# Pairing with an Exposed Strand: A Minibinder on SecB

The target is the preprotein translocase subunit SecB from a member of the Chitinophagaceae, a bacterial export chaperone. The binder is a minibinder of 77 residues.

Target sequence: MAQAIPQLQLKALEVLHAAVSVPQEPNVNIGNFHFNINLDTKADAPNKLLVLIVQVEIKNEDQQHMLGSLVLSNIFEIANFEQVITVEYGGNLNVPPQLTEMLANQAIATARGAMFGLFKGTFLHNAVLPLIDMRPQEQQQGQ

Starting binder sequence: NSPSDKIHFFAHIEPDEDDGNTLNVDVVMYPPGTDFDASIRLVERMLREMPDTRRNRRERRQLRAQLAFLREMRALD

Modelled complex:
């Protein structure tokens, strides 16, 4: 039969960490940015919460210099949590793939906006996260 | 209309090998005027200098995909 539609709200949003670091070496190329992003999903089933932690590190192209970082906590409340999310033995979450994709896209978009505001007036003012295709990869080539 | 006239993004997405609830995303921004030959040489050097160990396996996969992307951009430029 049809899956339950998640009754979803954004309950809280918090910047846990943000930093900018200017390289000491004068010849570091800071025109090409490398973004390392970790999306960690956690559940608090008794409180019907799904927590998505986004960690962004901004490095120069060779990844030898940390230029900036952001840690952002997204707390989603799912009123029908038990109909949508299963917490398996061992703590692995069974989240519908469409919900995972939507929440990841929302969390990345929120991080993009947060970075824009937090890094304004710094040398990272142009370090903007692009739109990212979060679908499971079939065959992706660069353009 | 060459690739060096525009901003390009390389993206690579993998589930974390150790934590099933974590997704790893790498994005590289290439601004207008990017010297793709220089970027290719950089990534080739990084791969040569990075030991082929379990700890480095994900990053090496990302670097190989990045290199393929850069070579494609150079060919179009």
């Amino acid at each position: 039969m049809a899956q339950a539609i998640p009754q979803l709200q954004l309950k809280a949003l918090e910047v846990l960490h943000a930093a900018v670091s200017v390289p000491q070496e004068p010849n570091v190329n800071i025109g090409n940015f490398h973004f390392n992003i970790n999306l960690d999903t956690k559940a608090d089933a008794p409180n019907k919460l799904l927590v998505l932690i986004v960690q962004v590190e901004i490095k120069n192209e060779d990844q030898q210099h940390m230029l900036g970082s952001l840690v952002l906590s997204n707390i989603f409340e799912i009123a029908n949590f038990e109909q949508v999310i299963t917490v398996e033995y061992g703590g692995n979450l069974n989240v519908p793939p469409q919900l995972t994709e939507m929440l990841a896209n929302q969390a990345i978009a929120t991080a993009r906006g947060a970075m824009f505001g937090l890094f304004k007036g710094t040398f990272l003012h142009n370090a903007v996260l692009p739109l990212i295709d979060m679908r499971p990869q079939e065959q992706q080539q660069g353009q | 209309n060459s690739p060096s006239d525009k901003i390009h993004f390389f993206a690579h997405i993998e589930p974390d090998e150790d934590d099933g609830n974590t997704l790893n995303v790498d994005v590289v921004m290439y601004p207008p005027g990017t010297d793709f030959d220089a970027s290719i040489r950089l990534v080739e050097r990084m791969l040569r200098e990075m030991p082929d160990t379990r700890r480095n396996r994900r990053e090496r996969r990302q670097l190989r995909a990045q290199l393929a992307f850069l070579r494609e951009m150079r060919a179009l430029d």

The chemical problem is one of mixed surfaces. The target's strand from F33 to T41 offers its backbone for pairing, while its side chains alternate between greasy (F35, I37, L39) and polar (H34, N36, N38). Beside it lie a hydrophobic patch (P130, I132, M134), an acidic loop (E61, D62) and a polar strand near the C-terminus (Q139 to G142). A binder must satisfy all of these at once. The starting design lays its strand 2 along the target strand, sets strand 1 near the hydrophobic patch, and rests helix 1 on the acidic loop.

Everything below, the structures as well as the verdicts on each mutant, is calculated from predicted models of the interface; nothing has been measured.

1. The first mutant, N24M/D26N/M46A/F69Y, strongly underperforms the starting design in silico, and is set aside. In the starting design N24 hydrogen-bonds to the target's N38, D26 to H34 and N36, and M46 in helix 1 rests on D62 and Q63; F69, in helix 2, has no lasting contact. The mutant's complex cannot be modelled reliably, so its new contacts cannot be read. Losing polar side chains opposite a polar stretch may contribute, but four replacements arrive together and none can be singled out.

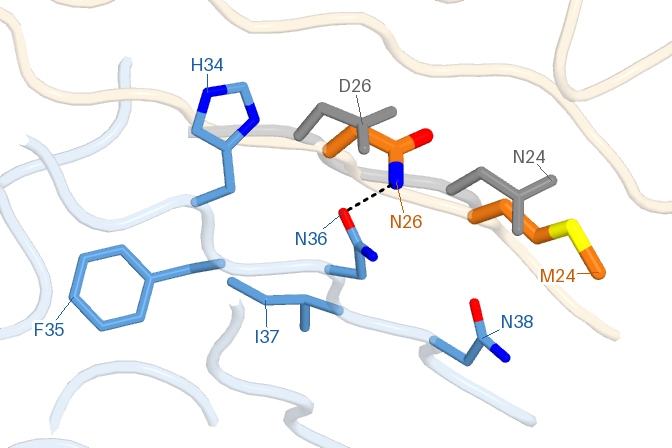
D26N and N24M beside target residues H34, F35, N36, I37 and N38, with old side chains in gray, new ones in orange and the target's in blue. Here and below, any dashes link polar atoms that lie close in one sampled model; the discussion ignores those that don't recur across predictions.

2. F69Y alone is scored about level with the starting design, which remains the best design so far. Neither the phenylalanine nor the tyrosine, in helix 2, holds a consistent contact with the target. The added hydroxyl probably matters little because the side chain sits at the margin of the interface.

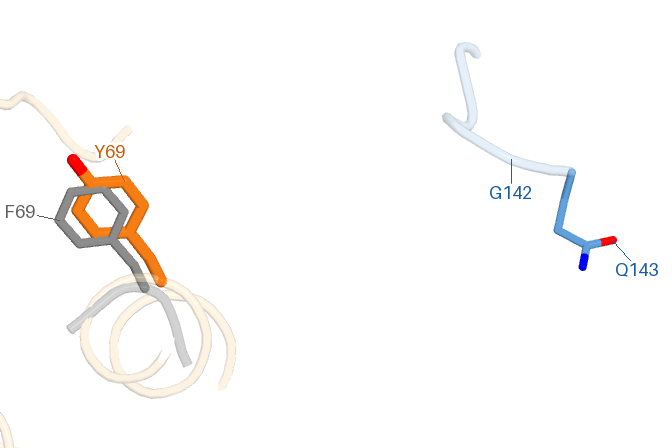
F69Y in helix 2, with target residues G142 and Q143.

3. E59Q, also in helix 2, is another single replacement, and the calculation sees practically no difference; the starting design is kept. Both side chains make only slight contact with the target's Q63. The charge is removed but the size hardly changes, and with so little contact there is probably not much for either property to affect.

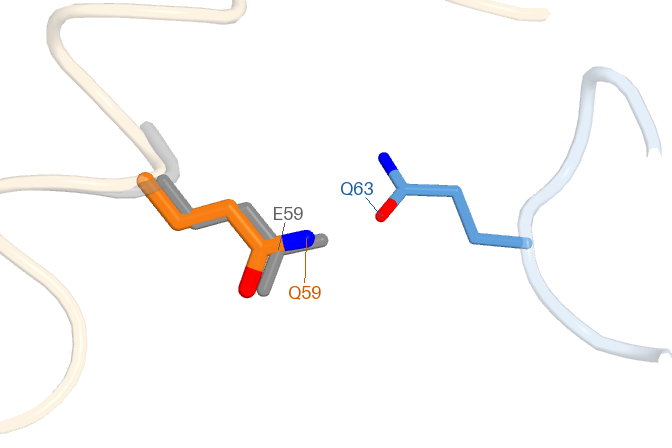
E59Q in helix 2, near target residue Q63.

4. The mutant L23M/N24D/D26T/L42F is heavily disfavored by the calculation and is not carried forward. In strand 2, M23 keeps its backbone pairing and packing with L39, and D24 keeps the hydrogen bond to N38. T26, however, loses D26's hydrogen bonds to H34 and N36 and merely leans on H34. In helix 1, F42 still covers D62 but no longer E61, and M46 leaves D62. The missing polar contacts of D26 may be part of the cause, though the combination hides each share.

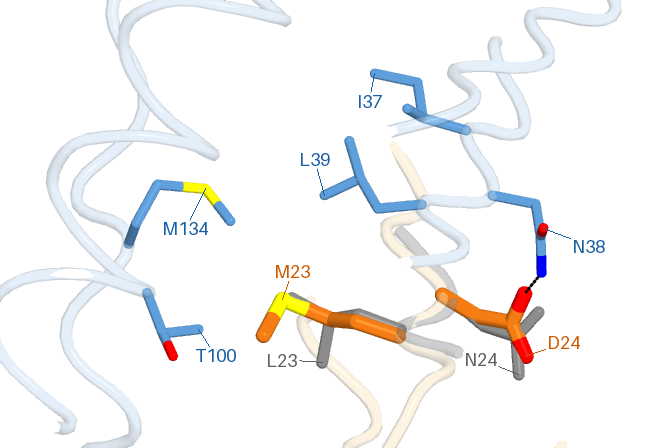
L23M and N24D in strand 2, with target residues I37, N38, L39, T100 and M134.

5. I13V/N24R/Y30D/M46L is predicted to bind much more weakly than the starting design, which stands. Before the change, I13 in strand 1 packs against M134, N24 hydrogen-bonds to N38, Y30 at the end of strand 2 lightly meets N32 and E61, and M46 covers D62 and Q63. No trustworthy arrangement emerges for the mutant, so its contacts stay unknown. D30 would bring a negative charge near the target's E61, a plausible handicap, but not one that can be separated from the other three replacements.

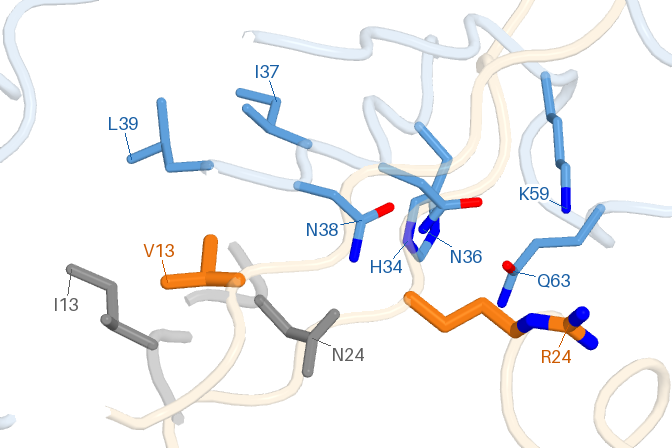
I13V and N24R laid onto the earlier design's pose, with target residues H34, N36, I37, N38, L39, K59 and Q63.

6. N21E, a single replacement in the loop before strand 2, brings a large drop in predicted affinity, so the starting design is retained. The listed contacts do not explain this: E21 keeps the backbone pairing with T41, the side-chain hydrogen bond to the backbone of L93 and the packing on L93, and F9 even gains a backbone hydrogen bond with G142. One possible reason is charge, since E21 adds a negative group to a region where the binder's D19 already lies close to the target's D40.

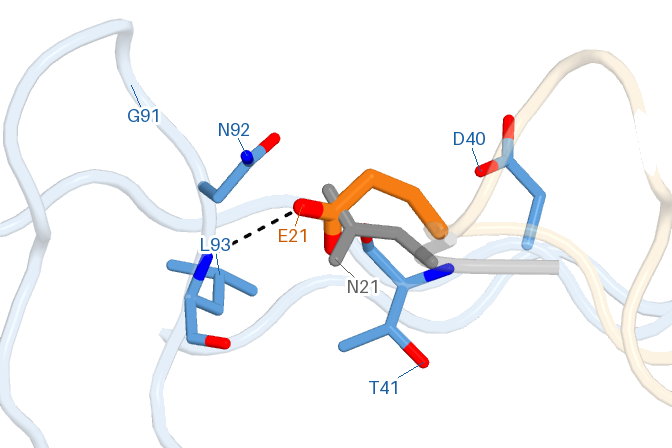
N21E in the loop before strand 2, with target residues D40, T41, G91, N92 and L93.

7. L42E, alone in helix 1, fares far worse in the calculation, and the best design so far is unchanged. L42 lies over E61 and D62, covering them with a neutral, greasy side chain. E42 instead puts a negative charge close to D62. Repulsion between like charges is the likely reason.

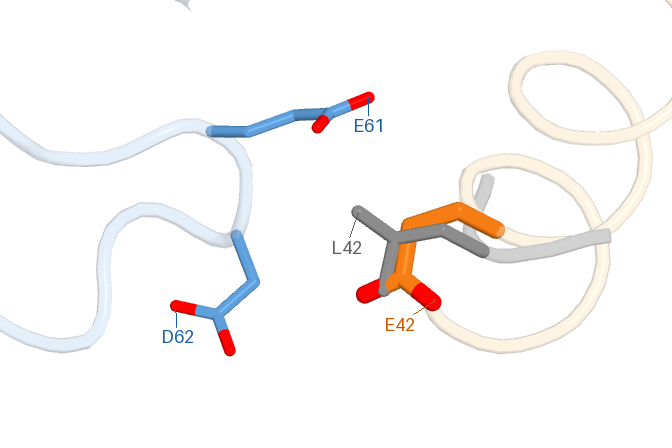
L42E in helix 1, facing target residues E61 and D62.

8. H12F/V25I outperforms the starting design in silico and becomes the best design so far. F12, in strand 1, makes slight contact with E138 and Q139 where H12 had nothing stable. I25, in strand 2, keeps the pairing and packing with I37 and also reaches M134. Elsewhere H8 meets Q143 and F9 gains Q141 and a backbone bond with G142, while I13 leaves M134 and V27 leaves I132. The extra greasy bulk may help, but the two replacements are not separated.

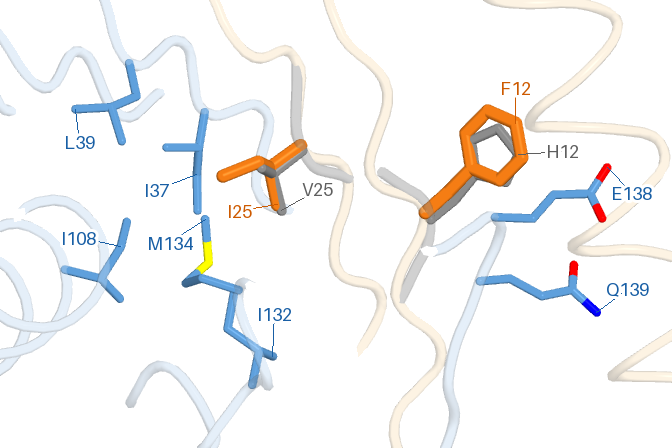
V25I and H12F, with target residues I37, L39, I108, I132, M134, E138 and Q139.

9. Built on that design, L23I/S39M/L42W/F69L is predicted to bind far more weakly and is dropped. I23 preserves the pairing and packing with L39 and adds M134, and L69 stays on Q141 as F69 does. Helix 1 suffers more: M39 loses S39's hydrogen bond to E61, W42 has no stable contact in place of L42's cover over E61 and D62, and M46 leaves D62. D26 also loses its bond to H34. Weaker contact with the acidic loop is a reasonable suspect, but not a proven one.

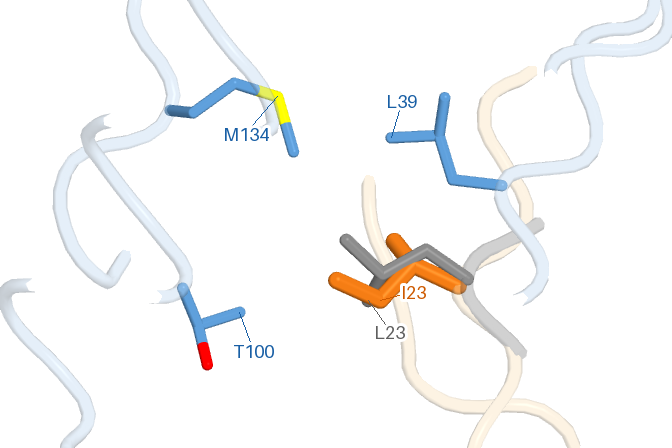
L23I in strand 2, with target residues L39, T100 and M134.

10. I13N/T34H underperforms the best design so far, which is kept. I13 brushes against D133, M134, Q137, E138 and Q140; N13 reaches only D133 and M134. In the loop after strand 2, the binder's H34 lightly meets N32 and E61, where T34 met N32 alone. H8 and F9 lose their contacts with Q143, Q141 and G142, although strand 2 gains some with H34, N36 and I132. A polar side chain may suit the neighborhood of M134 less well than a greasy one, but T34H clouds the inference.

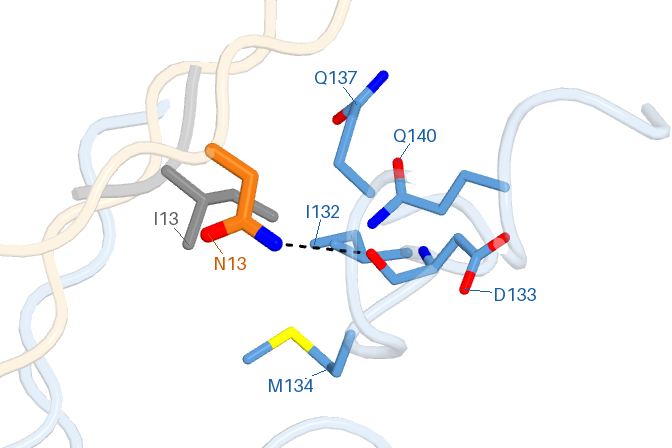
I13N in strand 1, with target residues I132, D133, M134, Q137 and Q140.

11. I7E/H8V/N24F/I25V is favored by the calculation and becomes the best design so far. E7 keeps the slight contacts of I7 with G142 and Q143, while V8 holds Q143 more loosely than H8. F24 trades N24's hydrogen bond for packing on N38, and V25 keeps I37 but gives up M134. I13 regains M134 and V27 gains L129, whereas A11 leaves Q140 and L23 leaves L39. The broad aromatic face of F24 may help cover N38; the four replacements cannot be ranked against one another.

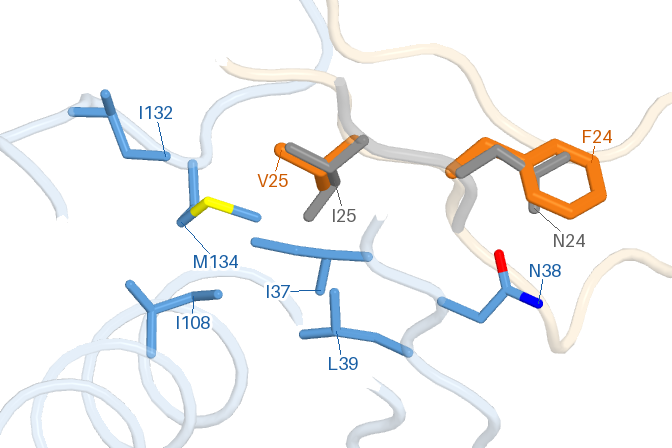
I25V and N24F in strand 2, with target residues I37, N38, L39, I108, I132 and M134.

12. With P31M, a single replacement in the loop after strand 2, predicted affinity is higher, and this mutant is now the best design so far. P31 packs against the target's G31 and N32. M31 gives up that packing, but its backbone hydrogen-bonds to N32, and T34 gains a hydrogen bond to N32 as well. Methionine lacks proline's rigid ring, which probably lets the loop settle better against N32.

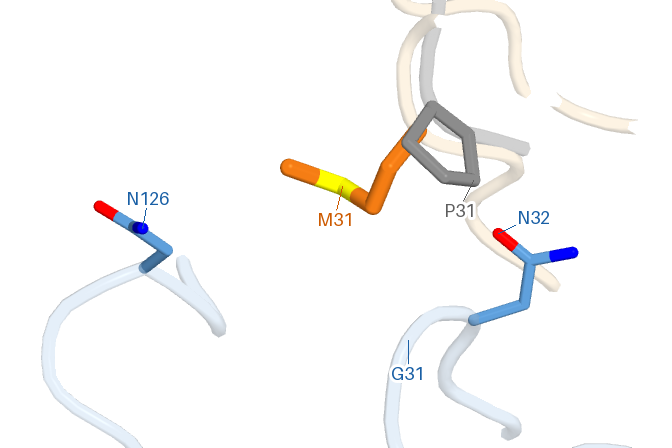
P31M in the loop after strand 2, with target residues G31, N32 and N126.

13. E7I/I13A comes out about even with the best design so far, which is retained. I7 loses E7's light contacts with N126, G142 and Q143. A13 loses both the packing on M134 and the backbone bond with E138. K6 also lets go of Q143, and F9 of I132. Against this, L23 gains L39, V25 gains I132 and M29 gains F33. These greasy contacts may offset the losses, though the pair does not show what either replacement does alone.

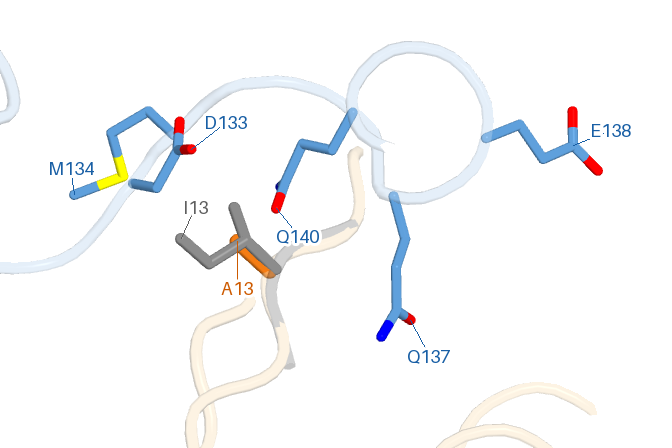
I13A in strand 1, with target residues D133, M134, Q137, E138 and Q140.

14. F12H, a lone reversal in strand 1, leaves the predicted affinity essentially unchanged, and F12 stays. F12 packs on Q139; H12 only grazes E138 and Q139. D26 loses its bond to H34, V27 loses L129 and M46 loses Q63, while M29 gains F33. Both side chains are aromatic rings beside polar residues, which may be why the exchange costs so little.

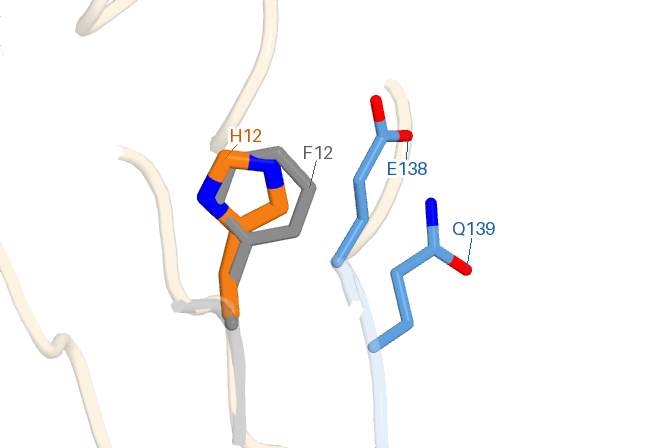
F12H in strand 1, with target residues E138 and Q139.

15. A11Q/V28K is strongly disfavored by the calculation and goes no further. A11, in strand 1, pairs through its backbone with Q140. Q11 loses that pairing, and its side chain bonds to the backbone of D133 instead. K28, in strand 2, keeps V28's packing on H34 and adds a hydrogen bond. K6 loses Q143 and F9 loses I132, though L23, V25 and V27 gain greasy contacts. The larger, polar Q11 may disturb the strand pairing, but K28 cannot be cleared.

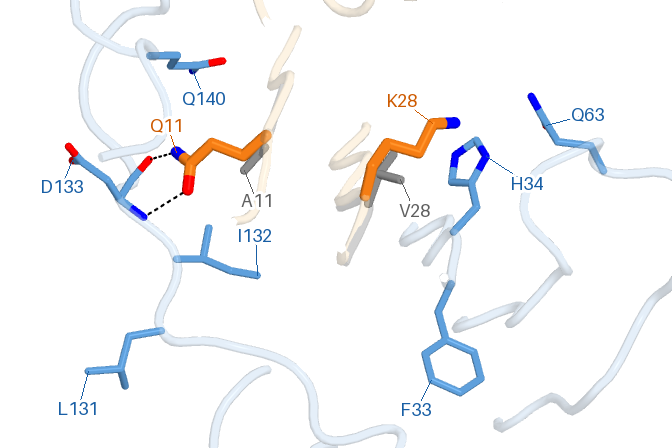
A11Q and V28K, with target residues F33, H34, Q63, L131, I132, D133 and Q140.

16. F9W/D26L/V27I/F69H is predicted to bind more weakly, so the best design so far holds. W9 keeps all of F9's contacts and adds Q140. I27 keeps F35 and P130, exchanging L129 for I132, and H69 adds a hydrogen bond to Q141. L26, by contrast, loses D26's hydrogen bonds to H34 and N36. A greasy side chain cannot replace those bonds, which may outweigh the gains, but the replacements come as a set.

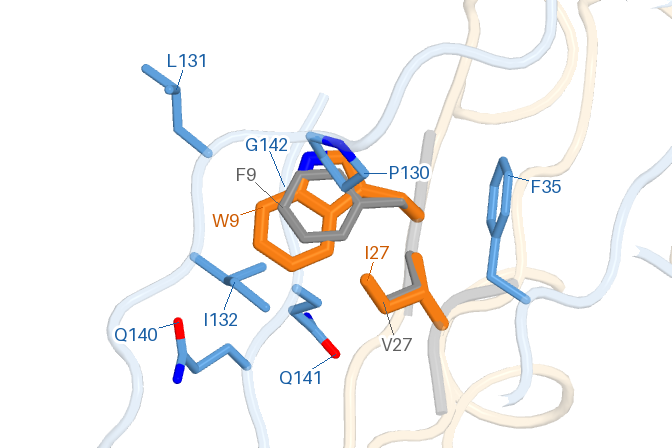
F9W and V27I, with target residues F35, P130, L131, I132, Q140, Q141 and G142.

17. F9L/Y30F also scores below the best design so far and is not adopted. F30 stays against N32 as Y30 does. L9 keeps only P130, losing I132, Q141 and G142, including the backbone bond to G142. K6 leaves Q143 and I13 loses its bond with E138, while L23, V25 and V27 gain greasy contacts. Leucine lacks the broad aromatic ring of F9, a likely but not isolated cause.

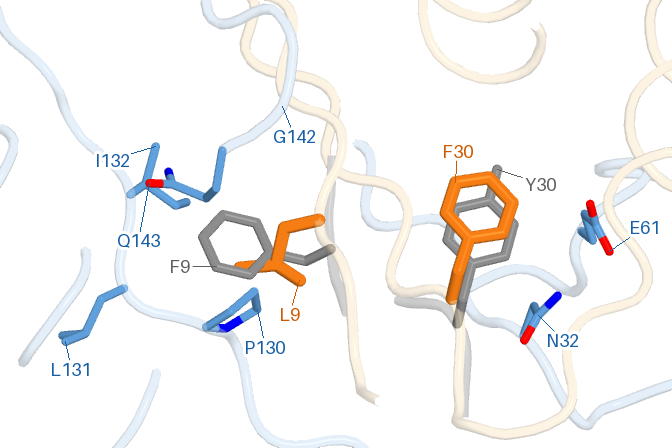
F9L and Y30F, with target residues N32, E61, P130, L131, I132, G142 and Q143.

The overall best is therefore the P31M mutant, which the calculation places far ahead of the starting design. It differs from the start by I7E/H8V/H12F/N24F/P31M, with position 25 back at valine.

Final binder sequence: NSPSDKEVFFAFIEPDEDDGNTLFVDVVMYMPGTDFDASIRLVERMLREMPDTRRNRRERRQLRAQLAFLREMRALD

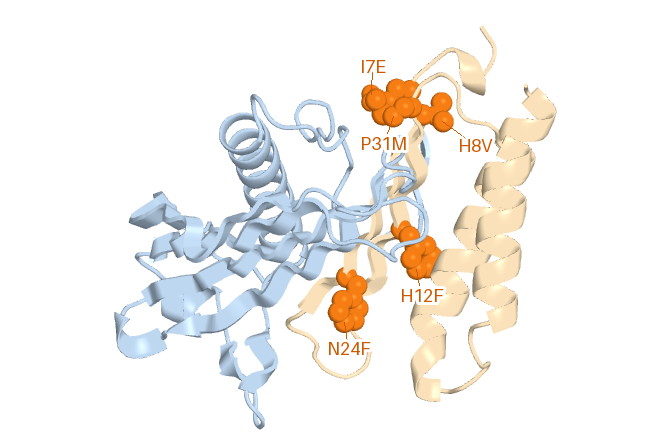
The whole final complex, with the target in pale blue, the binder in pale orange and the side chains that differ from the start as orange spheres.

What does this target want from a binder? The predictions favor a strand 2 that pairs along F33 to T41 and matches its alternation. Positions 25 and 27 call for greasy side chains against I37, F35 and P130; valine and isoleucine both serve at 25. Position 26 appears to need the hydrogen-bonding aspartate opposite H34 and N36: asparagine, threonine and leucine all appear in weaker mutants, though always in company. At 24, phenylalanine belongs to an improved combination, while methionine, aspartate and arginine appear only in poorer ones.

In strand 1, an aromatic side chain at 9 seems to suit the ground between P130 and G142, and a small residue at 11 accompanies pairing with Q140. Position 13 is less clear, and position 12 accepts phenylalanine or histidine. At 31, methionine is preferred to proline.

Helix 1 should cover E61 and D62 with a neutral, greasy L42, helped by S39 and M46. The clearest warnings come from single replacements: avoid a negative charge at 42, facing the acidic loop, and at 21, in the loop beside T41 and L93. Helix 2 looks more forgiving, at least for the mild replacements E59Q and F69Y.